# Side-chain changes in a minibinder against a *Haladaptatus* prodomain

Target sequence: MANHGKGDSGRDTVEVNVGYDGTDGKNAAMDAAVEVVREFESLDVVTIRISREDWAELDDHPEIRYVEENGKTGA

Starting binder sequence: SLETYWIQVLYDPDRNTQRAVVTRDKGGKKKRDRDSRAEAVLDANGNLTVTVTFKSGTVVVRVFQVDPTEPVEIEITIVQ

Backbone model:
């Protein structure tokens, strides 16, 4: 885990749940992921860490049903 | 008219949390319904309470007996 100073570090990544369609959607989510946290394959959902730039692009992907922030339980 | 929504509930046993996402058919594809919100709470008896608040302010509550180790998708149809 990288610690950062107050003045120069922003948020590098965020944890999101990604609902996907088919193999194309799954590959898009996996390709965007900095880290794969958990898979819910029976529902076609994966939990990943992703940059905010890549989040917006993934959310627009036609084979992605949603990209939703997984909440703030990160302590 | 009848409108159908699908709620995906994700149980994370490592964090002991539930997350819920509302989807509906948009142009032939299931997409998140950004006008609705859902909450899911699992009690100690395996009863999952899903509460969906729609844009109109209508609230739907459904209770299901579930296995906490399984992810869940729920279909809700409402009249609007």
């Amino acid at each position: 885990m990288a610690n950062h100073g107050k003045g120069d570090s922003g948020r590098d990544t965020v944890e999101v749940n990604v609902g996907y369609d088919g193999t194309d959607g799954k590959n898009a989510a996996m390709d965007a992921a900095v880290e794969v946290v958990r898979e819910f394959e029976s529902l076609d959902v994966v939990t990943i860490r992703i940059s905010r730039e890549d989040w917006a692009e993934l959310d627009d992907h036609p084979e992605i049903r949603y990209v939703e922030e997984n909440g703030k339980t990160g302590a | 008219s009848l409108e159908t929504y699908w709620i995906q509930v994700l149980y994370d046993p490592d964090r002991n949390t539930q997350r819920a996402v509302v989807t509906r058919d948009k142009g032939g594809k299931k997409k998140r319904d950004r006008d609705s919100r859902a909450e899911a709470v699992l009690d100690a008896n395996g009863n999952l309470t899903v509460t969906v608040t729609f844009k109109s302010g209508t609230v739907v509550v459904r209770v299901f007996q579930v296995d906490p180790t399984e992810p869940v998708e729920i279909e809700i149809t409402i009249v609007q």

The target came from a *Haladaptatus* protein containing a fervidolysin-like N-terminal prodomain. Its site combined a largely hydrophobic patch (F40, L43, V45 and Y66) with polar and charged residues, including E15, N17, R38, R65, E68 and N70. The 80-residue binder laid its first strand over the patch, while R32, in its third strand, formed a backbone hydrogen bond with target R65. All structures and outcomes described here were computed, and none was tested experimentally.

## 1. Q8L

Once Q8L was made, the predicted interaction with the target was severely undermined. In the starting design, Q8 of the first strand lay against target L43 and hydrogen-bonded to its backbone and to target Y66. The leucine mutant could not be placed reliably on the target. A leucine side chain cannot form hydrogen bonds, which may explain the loss.

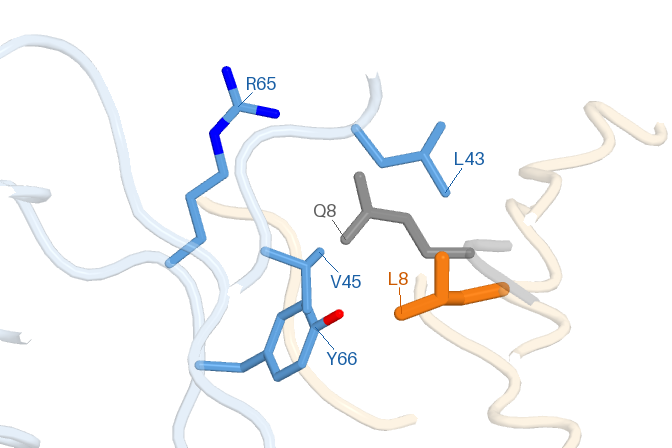
Q8L beside target L43, V45, R65 and Y66, with the old side chain in gray, the new one in orange and target residues in blue. These views use one predicted model apiece and draw its polar contacts as dashes; only those that persist from model to model count as bonds in the text.

## 2. Q8M

The Q8M mutant was predicted to be a looser binder than the starting design, which remained the current lead. Methionine kept the contact with target L43 but lost glutamine's hydrogen bonds, while binder D12 settled against target N70. Nonpolar contact alone seemed insufficient at position 8.

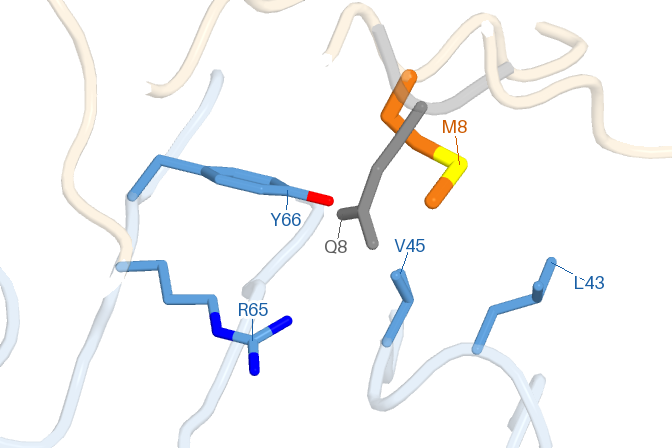
Q8M with target L43, V45, R65 and Y66.

## 3. R15S

R15S appeared inconsequential for predicted binding and was not retained. The binder's loop residue R15 had formed a salt bridge with target E15, whereas serine made no lasting contact. The bridge probably contributed little, as is common where water competes for charged groups.

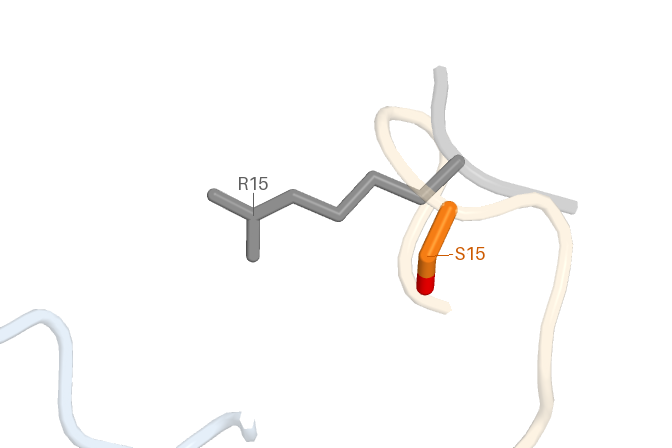
R15S, with the old binder laid onto the new pose and no target residue close enough to draw.

## 4. L10T

Compared with the current lead, L10T was computed to bind far worse. L10, in the binder's first strand, had rested on target N17 and F40. Threonine still touched F40 and added a hydrogen bond to N17, but this apparently could not repay the loss of hydrophobic surface or the cost of bringing a hydroxyl into the patch.

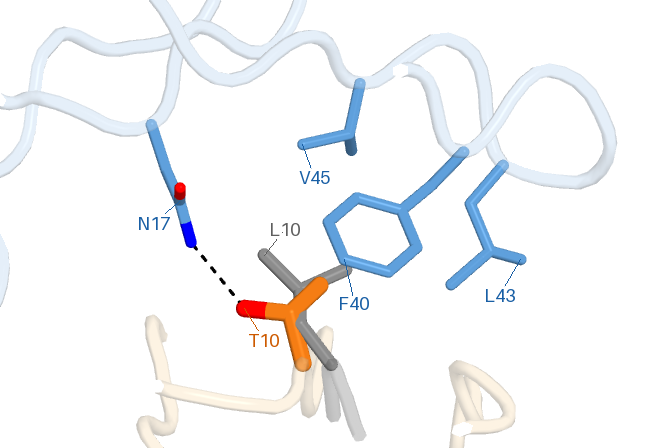
L10T with target N17, F40, L43 and V45.

## 5. L10G

L10G greatly impaired predicted binding. Glycine left no side chain to cover target N17 and F40, and no dependable arrangement of the complex emerged. Glycine also tends to destabilize strands, so the damage may have extended to the binder's own structure.

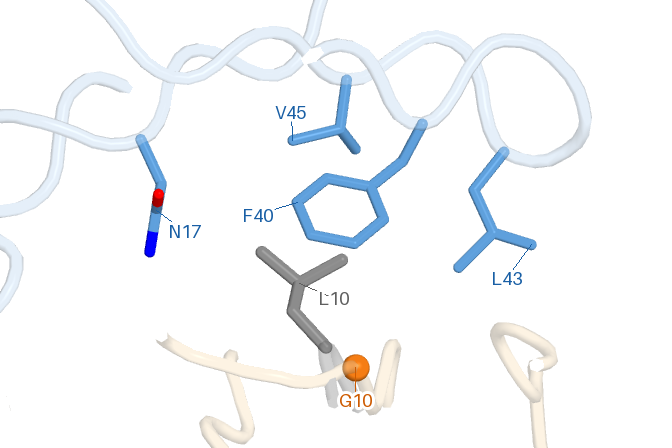
L10G laid onto the earlier design's pose, with target N17, F40, L43 and V45.

## 6. R19N

Under R19N, the modelled interface became stronger, and this mutant became the current lead. R19, in the binder's second strand, had leaned on target N70 and hydrogen-bonded to it. Asparagine preserved these interactions and added a hydrogen bond to the backbone of target G71, while binder D12 gained one to N70. The short amide may have fitted this target loop more readily than the flexible, charged arginine.

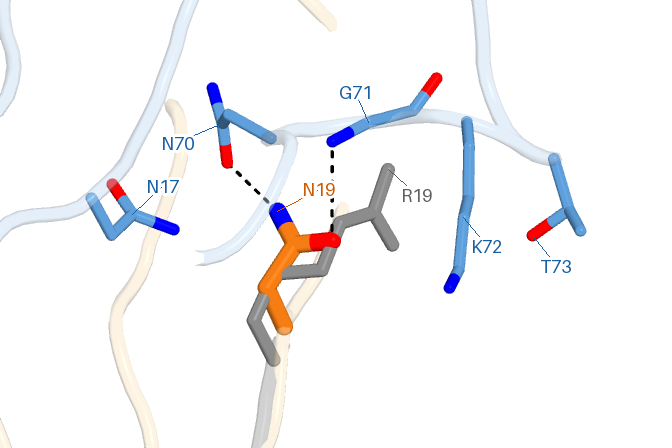
R19N with target N17, N70, G71, K72 and T73.

## 7. L10F

Once L10F was made, the predicted interaction was strengthened, and the change was carried forward with R19N. Leucine had contacted target N17, F40 and V45 in the current lead, and phenylalanine reached L43 as well. Fuller coverage of the hydrophobic patch plausibly accounted for the gain, which came even though binder N19 lost its hydrogen bonds to target N70 and G71.

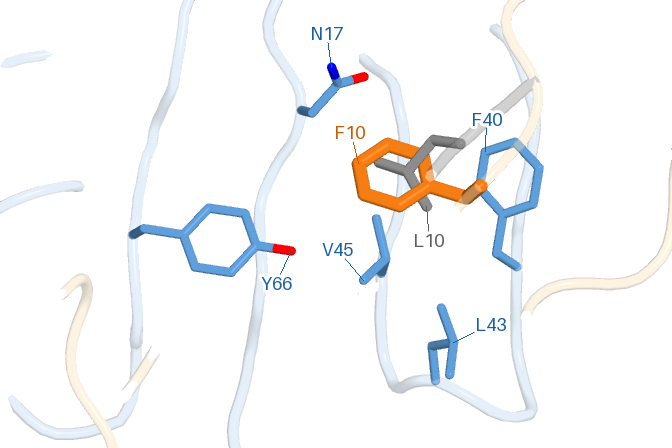
L10F with target N17, F40, L43, V45 and Y66.

## 8. K29L

The K29L mutant was predicted to bind about as tightly as the current lead and was not kept. At this third-strand position, leucine retained lysine's contact with target P62 but gave up the salt bridge to target E63. Binder K31 gained a hydrogen bond to the backbone of target H61, so the bridge may have been either dispensable or compensated.

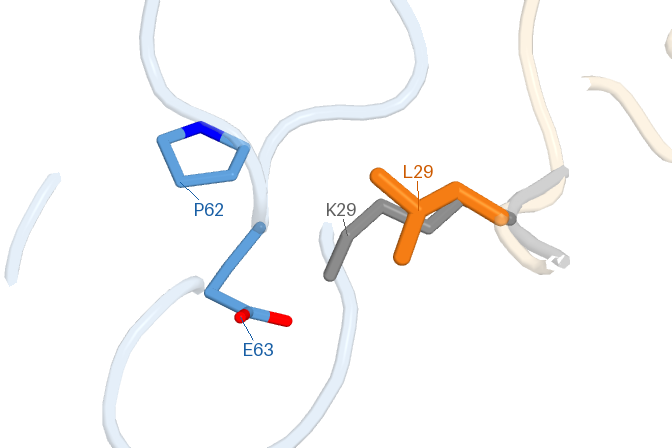
K29L with target P62 and E63.

## 9. D12G

D12G appeared neutral for predicted binding, leaving the current lead in place. In that design, first-strand D12 only grazed target N70 and G71, so glycine had little to lose. Neighboring binder residues adjusted: P13 moved from target R38 to N70 and G71, and Y11 came to rest on target F40.

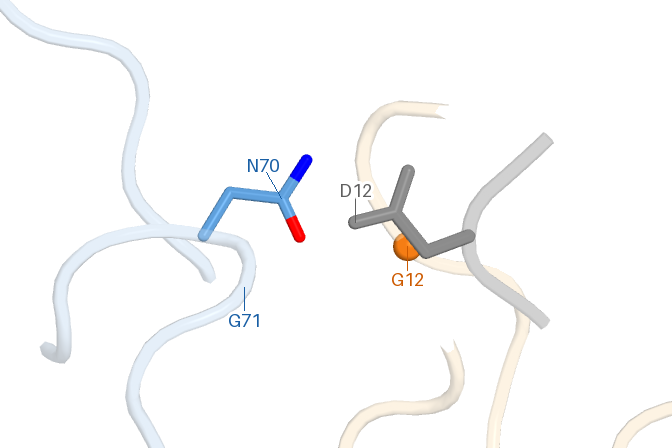
D12G with target N70 and G71.

## 10. Y11Q

Against the current lead, Y11Q was computed to bind far worse. Direct contacts did not explain this, since first-strand Y11 only brushed target R38 and F40, and glutamine still brushed F40. The binder shifted, however, separating its Q8 from target L43 and its P71 from target F40. The tyrosine may have supported the shape or orientation of the binding face.

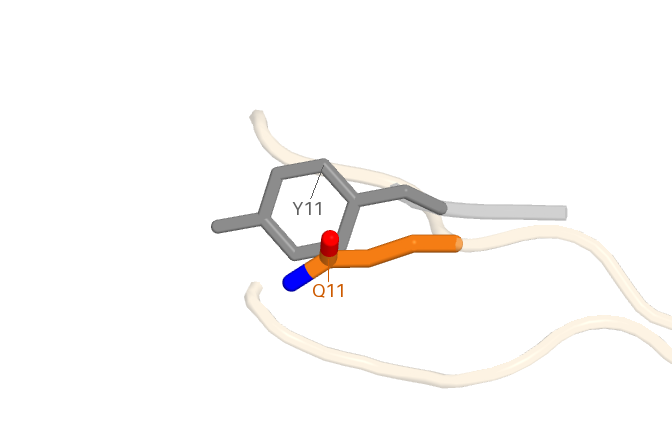
Y11Q, with no target residue near enough to be drawn.

## 11. N19Y

N19Y did not appreciably move predicted binding and was not adopted. In the current lead, binder N19 made only glancing contact with target N17, N70, G71 and T73, whereas tyrosine lay against N70 and hydrogen-bonded to it. Binder D12 and R15 gained salt bridges to target R38 and E15, respectively, but binder Q8 lost its packing against target L43, as did P13 against R38. These effects may have cancelled.

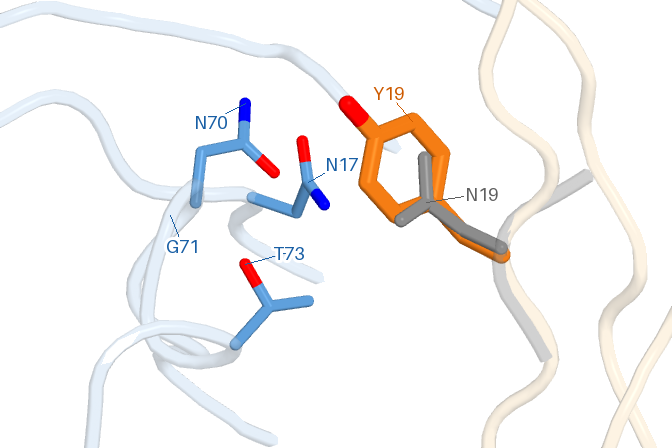
N19Y with target N17, N70, G71 and T73.

## 12. F10S

Under F10S, the modelled interface became much weaker. Phenylalanine had spanned target N17, F40, L43 and V45, and with serine the binder's placement was uncertain. As with threonine, a small polar side chain seemed a poor partner for this mostly hydrophobic surface.

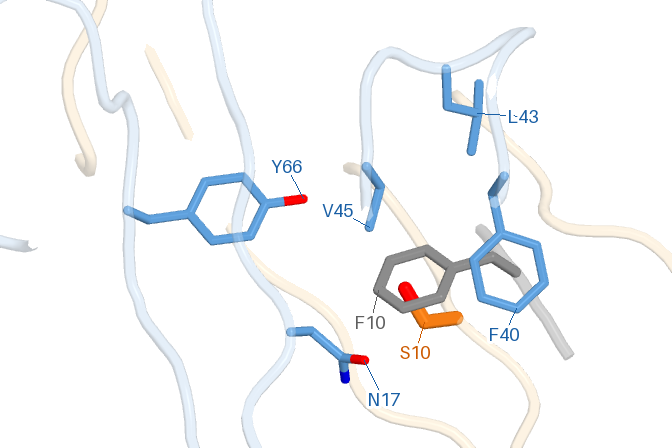
F10S with target N17, F40, L43, V45 and Y66.

## 13. Q8D

Once Q8D was made, the predicted interaction was strengthened, making Q8D/L10F/R19N the current lead. Aspartate gave up glutamine's contacts with target L43, but kept a hydrogen bond to target Y66, packed against that residue and formed a salt bridge with target R65. Elsewhere, binder R15 paired with target E15, binder V21 met target E68, and binder K30 no longer lay near the like charge of R65. A carboxylate probably suited the position because it could both accept a hydrogen bond and complement the arginine, which leucine and methionine could not.

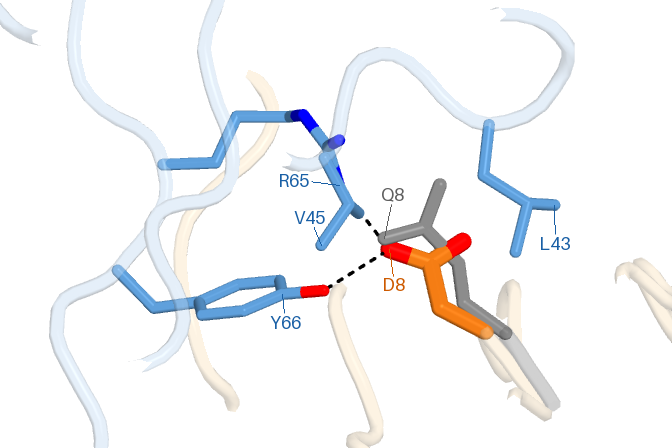
Q8D with target L43, V45, R65 and Y66.

## 14. F10V

The F10V mutant was predicted to bind about as tightly as the current lead, which kept F10. Valine touched target F40 but lost the ring's contacts with target N17, L43 and V45, so the contacts did not explain this tolerance. The contrast with similarly sized threonine suggested that nonpolar character mattered more than bulk, although threonine had been tried without binder D8 and N19.

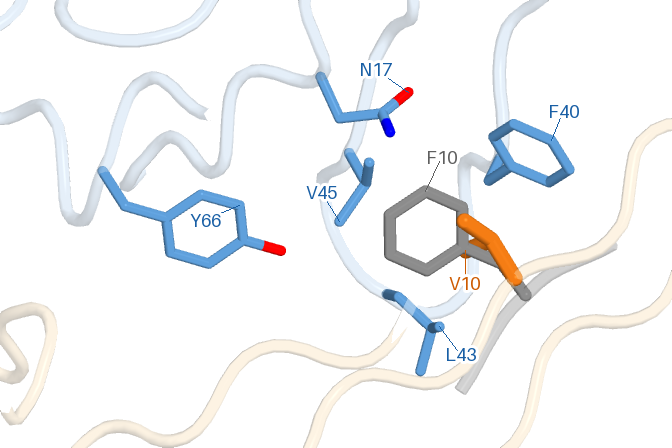
F10V with target N17, F40, L43, V45 and Y66.

## 15. F10Y

F10Y appeared detrimental to predicted binding. Tyrosine covered target N17, F40, L43 and V45 just as phenylalanine had, while binder D8 gained contact with L43 and binder R15 lost its salt bridge to target E15. Since R15S had been tolerated, the likelier cause was the cost of placing a hydroxyl in the patch without a hydrogen-bonding partner on the target.

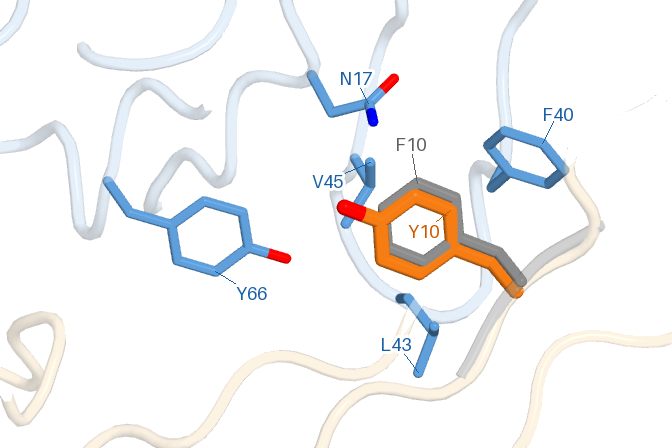
F10Y with target N17, F40, L43, V45 and Y66.

## 16. T17Q

Relative to the current lead, T17Q was computed to be roughly equivalent and was not retained. The binder's second-strand T17 had sat against target N70 and G71, hydrogen-bonding to N70. Glutamine held no persistent contact, although binder R15 moved against N70 and may have made up the difference.

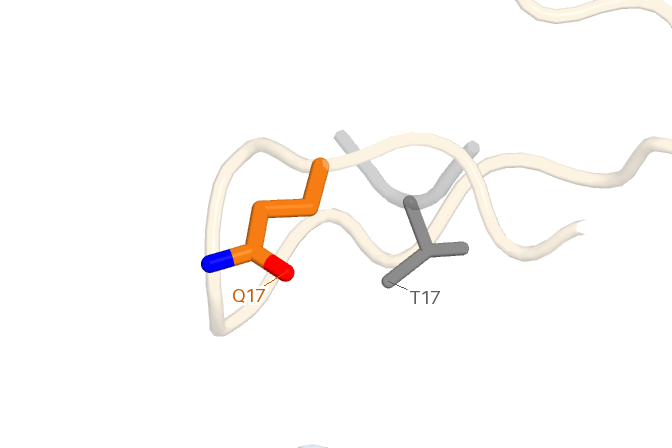
T17Q, with the old binder laid onto the new pose and no target residue within drawing range.

## 17. T17S

T17S left predicted binding essentially unmoved, and the current lead stood. Serine kept a hydroxyl yet only skimmed target N70, losing threonine's hydrogen bond and its packing against the target loop. Together with T17Q, this suggested that the contacts of binder position 17 were dispensable.

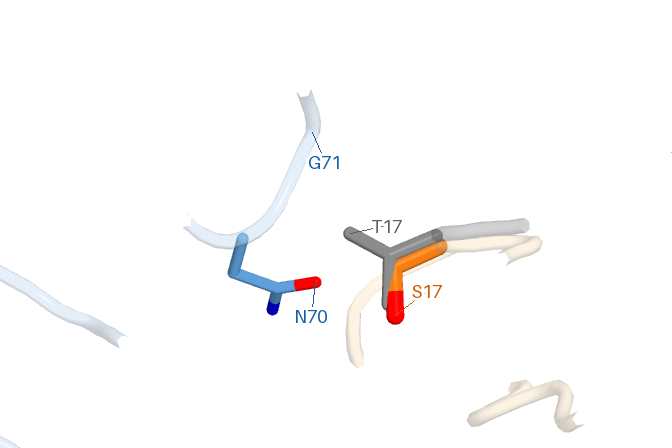
T17S with target N70 and G71.

## 18. E73I

Under E73I, the modelled interface became weaker, and the change was not kept. E73, in the binder's seventh strand, had lain against target F40 and L43 while hydrogen-bonding to the side chain and backbone of target S42. Isoleucine preserved the packing, and binder D8 and E75 also closed on L43, but the bonds to S42 disappeared. Extra packing apparently could not replace this polar attachment.

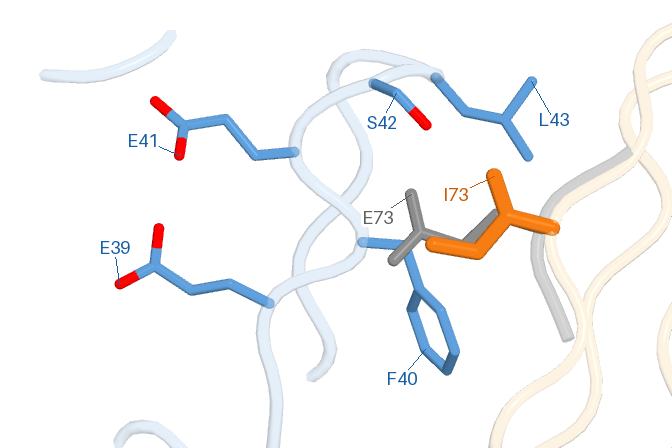
E73I with target E39, F40, E41, S42 and L43.

## The resulting design and the target's preferences

The best design overall was Q8D/L10F/R19N, which had a confidently modelled interface and was predicted to bind far better than the starting design.

Final binder sequence: SLETYWIDVFYDPDRNTQNAVVTRDKGGKKKRDRDSRAEAVLDANGNLTVTVTFKSGTVVVRVFQVDPTEPVEIEITIVQ

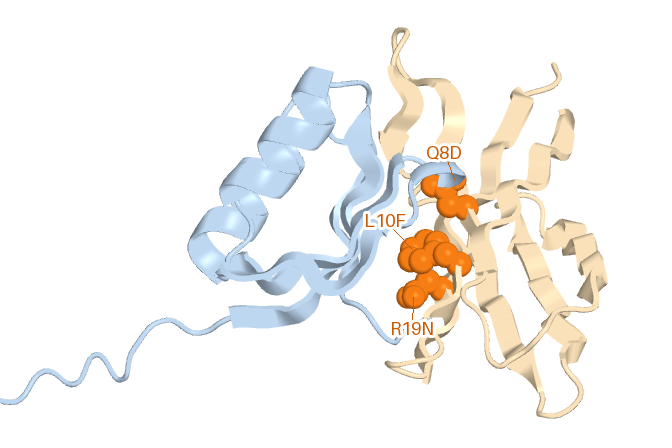
The whole final complex, with the target in pale blue, the binder in pale orange and the side chains of Q8D/L10F/R19N as orange spheres.

The predictions favored a nonpolar side chain at binder position 10, facing target F40, L43 and V45. Phenylalanine surpassed leucine, and valine matched phenylalanine once D8 was present. Around this center they favored polar partners: aspartate at position 8 for target R65 and Y66, and glutamate at position 73 for target S42. They also favored keeping binder Y11, despite its slight direct contact, and placing asparagine rather than arginine at position 19 beside target N70, where tyrosine did about as well as asparagine.

Binder positions 12, 15, 17 and 29 each tolerated the changes tried, while the backbone pairing of binder R32 with target R65 was present in both the starting and final designs but was never probed. The choices predicted to be worth avoiding were glycine or hydroxyl-bearing residues at position 10, glutamine at position 11, and nonpolar replacements that removed the hydrogen bonds at positions 8 and 73.